# Replacing residues in an antibody Fv against a Ferrimonas thioesterase

The target is a thioesterase domain protein from Ferrimonas, and the sequence shown may be just one domain of it. The binding site combines a helical stretch near the N-terminus with nearby strand and loop residues, some from the C-terminal tail.

Target sequence: MHTQWIQQLTALWHSTIPIAAQMGIRATDFDGDTLTTEADFAANQNLHGTMFAGSIYSHATLTGWGRVWLALQAQGLAGDIVLAEGQIHYRKPVTEAPQCRCTAQAVDLSALREGRNARVSLTVTLGQAARFEGRFVVLPVVPSEP

Starting Fv: VH: QVQLQQSGPGLVKPSGTLSLTCAVSGASVTSPALFSWVRQSPGRGLEWIGGIHLGDIIFYSPSLKSRVTMSVDQPKNQFSLHLTSVTAADTAVYYCARLGFRSSYWGQGTLVTVSS VL: DIQLTQSPSSLSVSVGDRVTITCRASQAITRLLAWYQQKPGKAPKLLLYAASRLASGVPSRFSGSGSGTDFTLTISSLQPEDFATYYCQHFLAPFFFGGGTKVEIK

Structure prediction before any mutation:
């Protein structure tokens, strides 16, 4: 159980991405393979009383981002994580508090040890309502020059 | 404007409990920032003690974790520090702070002396 | 846990000098680092966030660099009001400060 990491991930999102705080996005569980997150339902509603599609996409994207961040922590690595490509399929309306899940058993970050970009493809699901496919790039951290 | 006002006694006996409160105005104590306690011993550097995010996610410094408790009083918009079993080594100026990624707001500081 | 080591611990300098202070993290922290200025008897004041971004109202003579483990605060031409102690802090819990660098008049 990685309670400290998911609490730190939530605080990191809210301090560096202000809109994530307004959306109420937070990490709720990580078992070593699967990251689980949730978002506020009321803050993210559309005119129809279901969840705004843009909020669903953002929630899924951050869940994928968070799963890569956790892999970095687990492997003692650091890098700047960016979304290179994202595709979402909306299958049915979201009518209650959403929960996203991202499972990955092996995240290959070995390129970072060689000073090269790492590329990570992940799938994030919001129950049966949506499926997100993301391609993330992790940029290696380099020492600054004065 | 975010303002932090500290209160609490400046003298604590050895083995007693240091208790300080920080009243926050201009922002909610449950807002997404790190509401922290930081101390500074005479002639020494800043030491982060702990912080509260969203009123319920609490982080403690590992060196103080066994003796420190922090809490939120949401109706009063305050957060508090309790440090038990104090010794002379705990003599310091104590600051409360709201630490954001792009801003910081600090209380006035409270000198707490641990003495018989 | 990620420790921060500042160097030097103190500097004796003159007005107009270029001042360089370093902060080293025990593990890479990307750009999750802030710099603070503290004058005697006062609370710290945020100078830089995200390693290199100036906080509101901070003069442009202050600059910062770094994106991994090695971070630098630079004062391009020291002014009389810049004599102070400078601290780095990172934002990967526990949120430790560096040990500080005292900049004092020569």
């Amino acid at each position: 159980m990685h309670t400290q990491w998911i609490q730190q991930l939530t605080a990191l999102w809210h301090s560096t991405i202000p809109i994530a705080a307004q959306m109420g996005i937070r990490a709720t569980d990580f078992d070593g393979d699967t990251l689980t997150t949730e978002a506020d339902f009321a803050a993210n509603q559309n005119l129809h009383g279901t969840m705004f599609a843009g909020s669903i996409y953002s929630h899924a994207t951050l869940t994928g981002w968070g799963r890569v961040w956790l892999a970095l922590q687990a492997q003692g690595l650091a890098g700047d994580i960016v979304l290179a490509e994202g595709q979402i399929h909306y299958r049915k309306p979201v009518t209650e508090a959403p929960q996203c899940r991202c499972t990955a058993q092996a995240v290959d970050l070995s390129a970072l040890r060689e000073g090269r970009n790492a590329r990570v493809s992940l799938t994030v699901t919001l129950g049966q309502a949506a499926r997100f496919e993301g391609r993330f790039v992790v940029l290696p951290v380099v020492p600054s020059e004065p | 404007q975010v303002q932090l006002q500290q209160s609490g006694p400046g003298l604590v006996k050895p083995s007693g409990t240091l208790s300080l409160t920080c009243a926050v105005s201009g922002a909610s104590v449950t807002s997404p920032a790190l509401f922290s306690w930081v101390r500074q011993s005479p002639g020494r550097g800043l030491e982060w003690i702990g912080g509260i995010h969203l009123g319920d996610i609490i982080f403690y410094s590992p060196s103080l974790k066994s003796r420190v408790t922090m809490s939120v009083d949401q109706p009063k918009n305050q957060f508090s520090l309790h440090l038990t079993s104090v010794t002379a080594a705990d003599t310091a100026v104590y600051y409360c702070a709201r630490l954001g990624f792009r801003s910081s707001y600090w209380g006035q500081g409270t000198l707490v002396t641990v003495s018989s | 846990d990620i420790q921060l080591t500042q160097s030097p611990s103190s500097l004796s300098v003159s007005v107009g000098d270029r001042v360089t202070i370093t902060c080293r993290a025990s593990q890479a922290i990307t750009r999750l680092l802030a710099w603070y200025q503290q004058k005697p008897g006062k609370a710290p004041k945020l100078l830089l966030y995200a390693a290199s971004r100036l906080a509101s109202g901070v003069p442009s003579r202050f600059s910062g660099s770094g994106s991994g483990t090695d971070f630098t605060l630079t004062i391009s031409s020291l002014q009389p009001e810049d004599f102070a102690t400078y601290y780095c802090q990172h934002f990967l819990a526990p949120f430790f400060f560096g040990g500080g660098t005292k900049v004092e008049i020569k």

Residues are numbered sequentially along each chain, not by an antibody scheme. Binder residues are marked VH or VL, and unmarked residues belong to the target. Nothing here was tested at the bench: all structures and effects on binding are computed predictions. Each candidate is compared with the parent, the best design so far.

## VH His53 to Phe

VH His53, in CDR-H2, lies against Ala11 and His14 and hydrogen-bonds to the latter. With Phe in its place, the candidate ranks far better and becomes the parent.

The new ring gives up the hydrogen bond but keeps both neighbors and reaches Ser15. Elsewhere, VH Arg102 gains a hydrogen bond to the Thr16 backbone, while VL Gly66 loses one to Ser144. Covering this helical face with a nonpolar ring seems to be worth more than the histidine's polar contact.

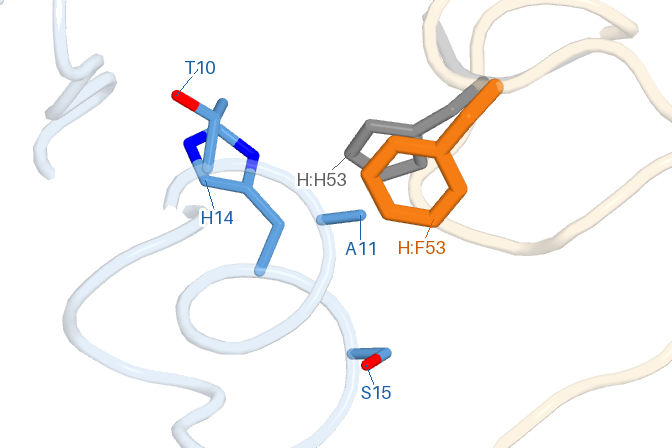
VH His53 to Phe beside Thr10, Ala11, His14 and Ser15, with the old side chain gray, the new one orange and the target residues blue. Here and below, any dashes link polar atoms that lie close in one sampled model; some don't hold up in repeat predictions, and the text doesn't count them.

## VH Phe101 to Met

In CDR-H3, VH Phe101 rests on Ser15 and Thr16. The calculation strongly disfavors Met here, and the parent stands.

The candidate cannot be placed reliably on the target. Met is also hydrophobic, but its flexible chain probably makes a poor substitute for a flat, rigid ring over these small residues.

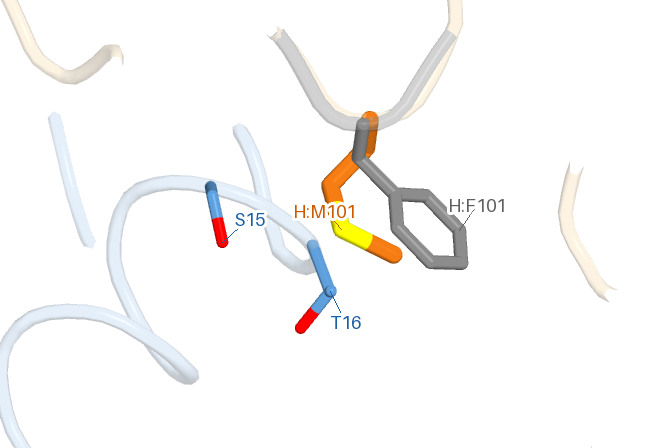
VH Phe101 to Met near Ser15 and Thr16, with the candidate overlaid on the parent's pose.

## VL Thr30 to Gly

VL Thr30, in CDR-L1, sits against Gly79. Replacing it with Gly gives a candidate expected to be a much weaker binder, so Thr is kept.

No dependable binding pose emerges. Gly removes the side chain and frees the backbone, either of which could unsettle the loop's fit.

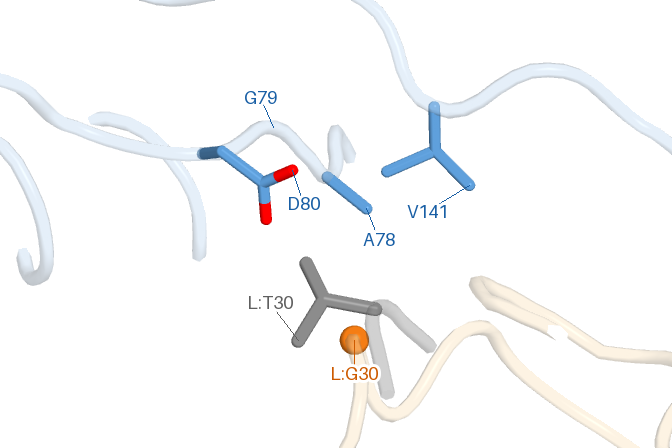
VL Thr30 to Gly, shown with Ala78, Gly79, Asp80 and Val141.

## VH Ile57 to Thr and VL Thr30 to Pro

This candidate replaces VH Ile57, which contacts Gln7 and Thr10 from CDR-H2, with Thr, and VL Thr30, next to Gly79, with Pro. It ranks far worse, and neither replacement is retained.

Its position on the target is uncertain. Thr offers less nonpolar surface than Ile, and Pro restricts the backbone, but the pairing does not reveal which is responsible.

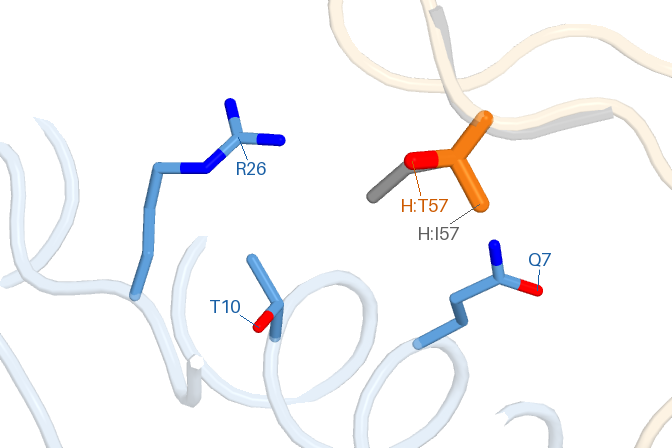
VH Ile57 to Thr near Gln7, Thr10 and Arg26, with the candidate superimposed on the parent's pose.

## VL Ile29 to Val

VL Ile29, in CDR-L1, only grazes Ala78 and Val141. Shortening it to Val is heavily disfavored by the calculation, leaving the parent unchanged.

The model finds no convincing arrangement of the complex. Such faint contacts hardly explain the loss; Ile may instead support the loop from within.

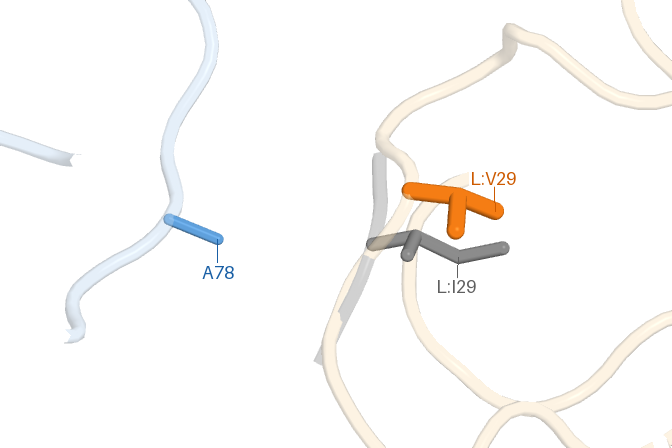
VL Ile29 to Val beside Ala78.

## VL Ser52 to Arg and VL Phe91 to Trp

VL Ser52, in CDR-L2, has no persistent target contact and is changed to Arg. VL Phe91, in CDR-L3, touches Ser15 and makes a backbone hydrogen bond to Gln8; it is changed to Trp. The candidate is expected to be a much stronger binder, and both replacements carry forward.

VL Arg52 also lacks a lasting contact, and VL Trp91 merely brushes Gln8 and Ser15. The contacts do not account for the gain, and neither replacement can be credited alone.

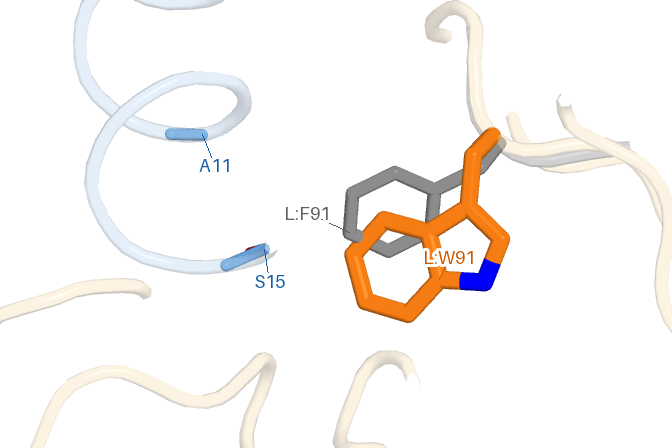
VL Phe91 to Trp, shown with Ala11 and Ser15.

## VH Leu54 to Phe

From CDR-H2, VH Leu54 touches His14 and Arg26. The Phe candidate ranks far below the parent and is set aside.

The ring keeps His14 but loses Arg26, and the contact with Ser15 passes from VH Phe101 to VH Phe53. The bulkier side chain may shift its neighbors. An aromatic ring that suits one position need not suit the next.

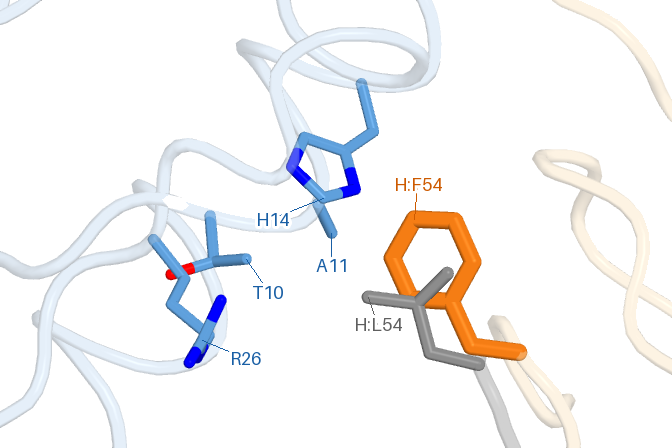
VH Leu54 to Phe among Thr10, Ala11, His14 and Arg26.

## VH Phe59 to Met

VH Phe59, in CDR-H2, spreads across Gln7, Gln8 and Ala11. With Met here, predicted binding is much weaker, and Phe stays.

The candidate has no well-defined pose. A broad ring can lie along glutamine side chains on a helix, which a slender Met probably does less effectively.

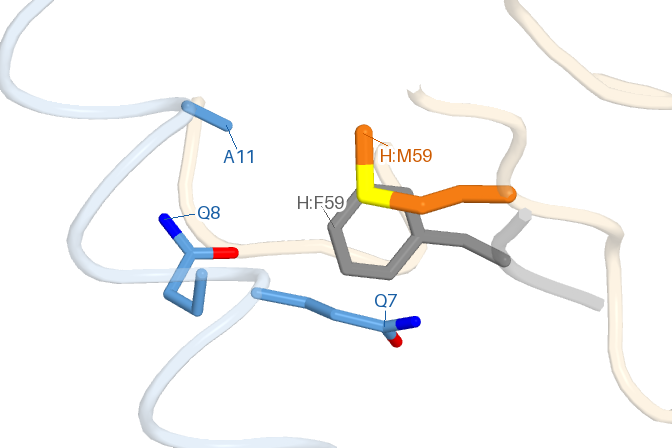
VH Phe59 to Met beside Gln7, Gln8 and Ala11.

## VH Phe59 to Leu

The same ring, over Gln7, Gln8 and Ala11, is now exchanged for Leu. This candidate ranks far worse than the parent, which is retained.

Its placement is likewise unreliable. Branched or unbranched, an aliphatic side chain appears not to supply the flat surface that Phe provides.

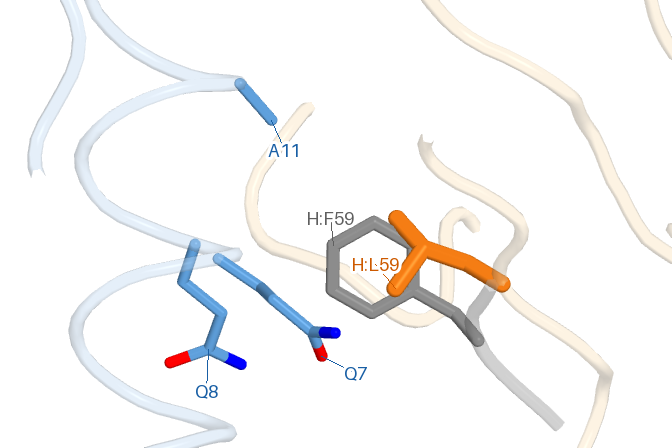
VH Phe59 to Leu, shown with Gln7, Gln8 and Ala11.

## VH Leu34 to Trp

VH Leu34, in CDR-H1, makes no consistent contact with the target. The calculation favors Trp here, and this candidate becomes the parent.

The indole reaches Ala11, plausibly filling space that the tiny alanine leaves open. VH Phe59 trades Ala11 for Gln4, and VL Leu92 gains Trp69, while VH Pro32 loses Ala21 and VL Thr30 eases away from Gly79. The benefit may therefore include a resettling of the interface.

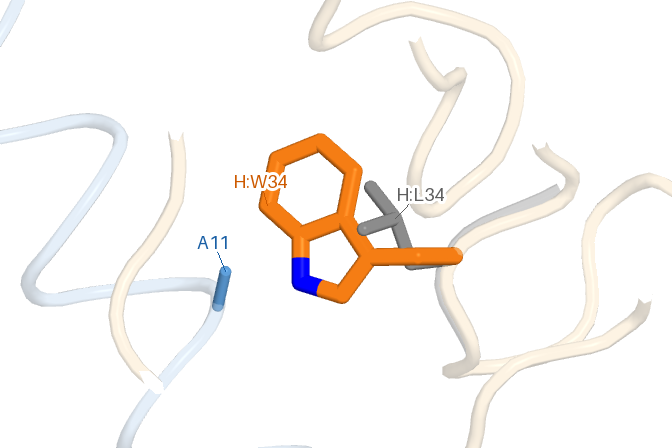
VH Leu34 to Trp next to Ala11.

## VH Ile57 to Ser

VH Ile57 still lies against Gln7 and Thr10 when it is replaced by Ser. The candidate is expected to be a far weaker binder and is dropped.

It yields no trustworthy pose. This replacement is made alone, so it shows that the position matters in its own right, probably because Ile covers the carbon-rich parts of those polar target residues.

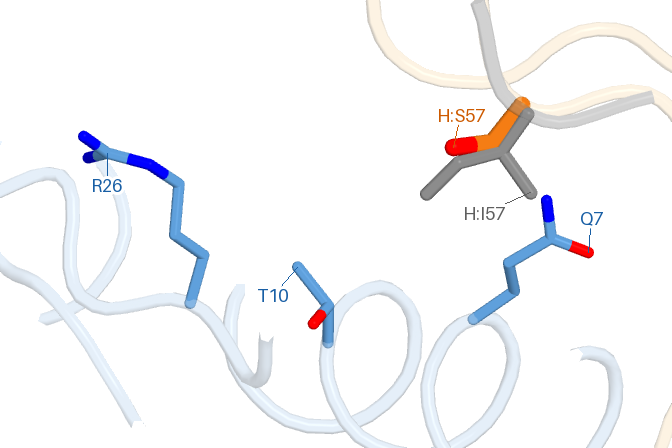
VH Ile57 to Ser near Gln7, Thr10 and Arg26.

## VH Phe59 to Gly

In the current parent, VH Phe59 meets Gln4, Gln7 and Gln8. Changing it to Gly is strongly disfavored by the calculation, so the ring remains.

The model cannot settle on a binding position. Together with Met and Leu, this result suggests that the glutamine patch needs broad coverage.

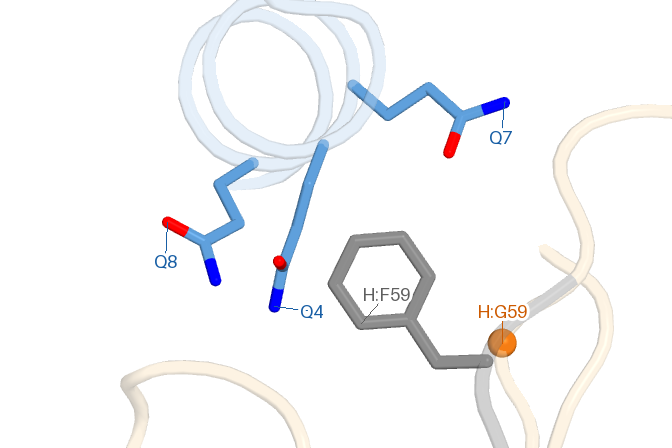
VH Phe59 to Gly, shown with Gln4, Gln7 and Gln8.

## VH Arg102 to Asn

VH Arg102, in CDR-H3, hydrogen-bonds to the backbone of Thr16. The Asn candidate ranks much worse and does not displace the parent.

Its pose is uncertain. Asn can donate hydrogen bonds too, but it is shorter and uncharged, and may not reach the backbone group that Arg engages.

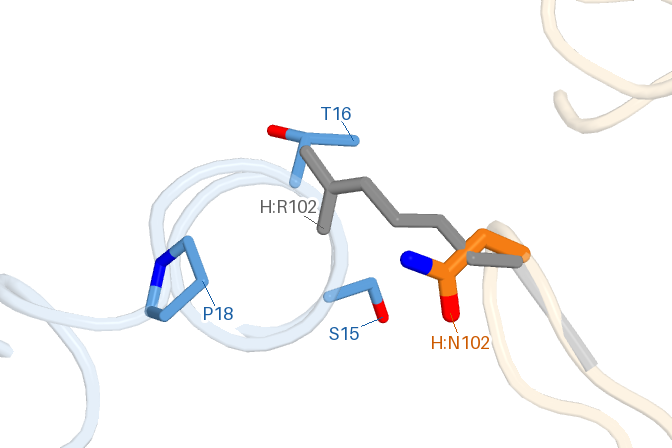
VH Arg102 to Asn near Ser15, Thr16 and Pro18, with the candidate laid over the parent's pose.

## VH Ile57 to His and VL Leu92 to Thr

Here His replaces VH Ile57, beside Gln7 and Thr10, while Thr replaces VL Leu92, which contacts Gln8 and Trp69 from CDR-L3. Much weaker binding is predicted, and both original residues are kept.

No reliable complex is obtained. Each replacement makes a nonpolar contact more polar, a plausible cost, although their separate effects are unknown.

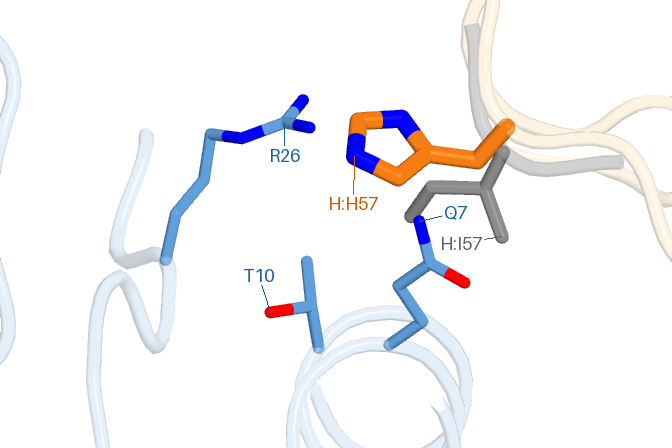
VH Ile57 to His near Gln7, Thr10 and Arg26, with the candidate aligned to the parent's pose.

## VL Thr30 to Trp

VL Thr30 now has only glancing contact with Ala78, Gly79, Asp80 and Val141. With Trp there, the candidate ranks far worse, and the parent is kept.

The indole does settle against Gly79 and Val141, so added contact is no guarantee of improvement. The contacts leave the loss unexplained. Given the Gly and Pro candidates, Thr may simply suit the loop's shape.

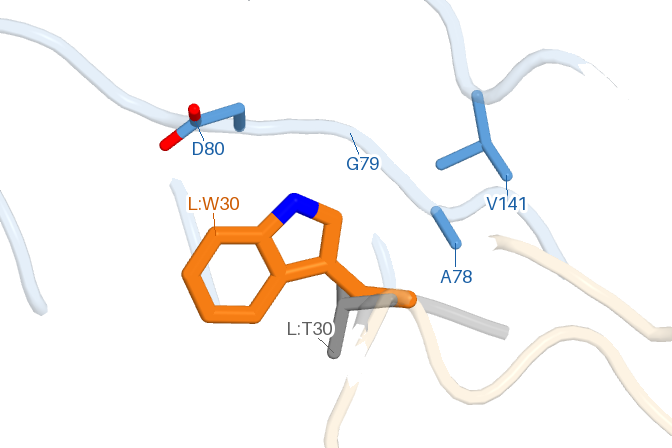
VL Thr30 to Trp among Ala78, Gly79, Asp80 and Val141.

## The resulting design

The best design carries VH Leu34 to Trp, VH His53 to Phe, VL Ser52 to Arg and VL Phe91 to Trp. It ranks far better than the starting Fv, and its interface is predicted with confidence.

Final Fv: VH: QVQLQQSGPGLVKPSGTLSLTCAVSGASVTSPAWFSWVRQSPGRGLEWIGGIFLGDIIFYSPSLKSRVTMSVDQPKNQFSLHLTSVTAADTAVYYCARLGFRSSYWGQGTLVTVSS VL: DIQLTQSPSSLSVSVGDRVTITCRASQAITRLLAWYQQKPGKAPKLLLYAARRLASGVPSRFSGSGSGTDFTLTISSLQPEDFATYYCQHWLAPFFFGGGTKVEIK

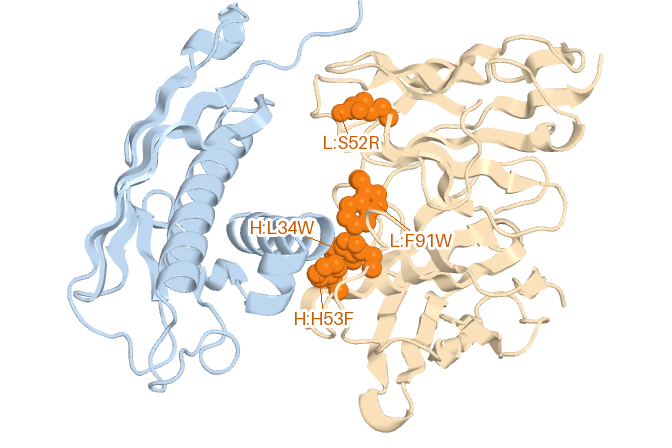
The whole final complex, with the target pale blue, the binder pale orange and side chains that differ from the start as orange spheres.

## What this target wants

The predictions favor aromatic cover along the N-terminal helical stretch: VH Phe59 over Gln4, Gln7 and Gln8, VH Trp34 at Ala11, VH Phe53 over Ala11 and His14, and VH Phe101 over Ser15 and Thr16. Branched aliphatic residues complete the surface, with VH Ile57 at Gln7 and Thr10, VH Leu54 at His14 and VL Leu92 at Gln8 and Trp69. VL Trp91, which contacts Ser15 in the final model, is supported only together with VL Arg52.

Among polar contacts, the long reach of VH Arg102 to the Thr16 backbone is preferred to Asn. The modelled salt bridge from VH Asp56 to Arg26 and hydrogen bonds from VL Ala93 to Gln8, VL Ser67 to Val142 and VL Asp70 to Ser144 remain untested by replacement.

The calculations argue against removing the rings at VH positions 59 and 101, making VH position 57 small and polar, or putting Phe at VH position 54. They also favor leaving VL Ile29 and VL Thr30 alone, however light their contacts appear.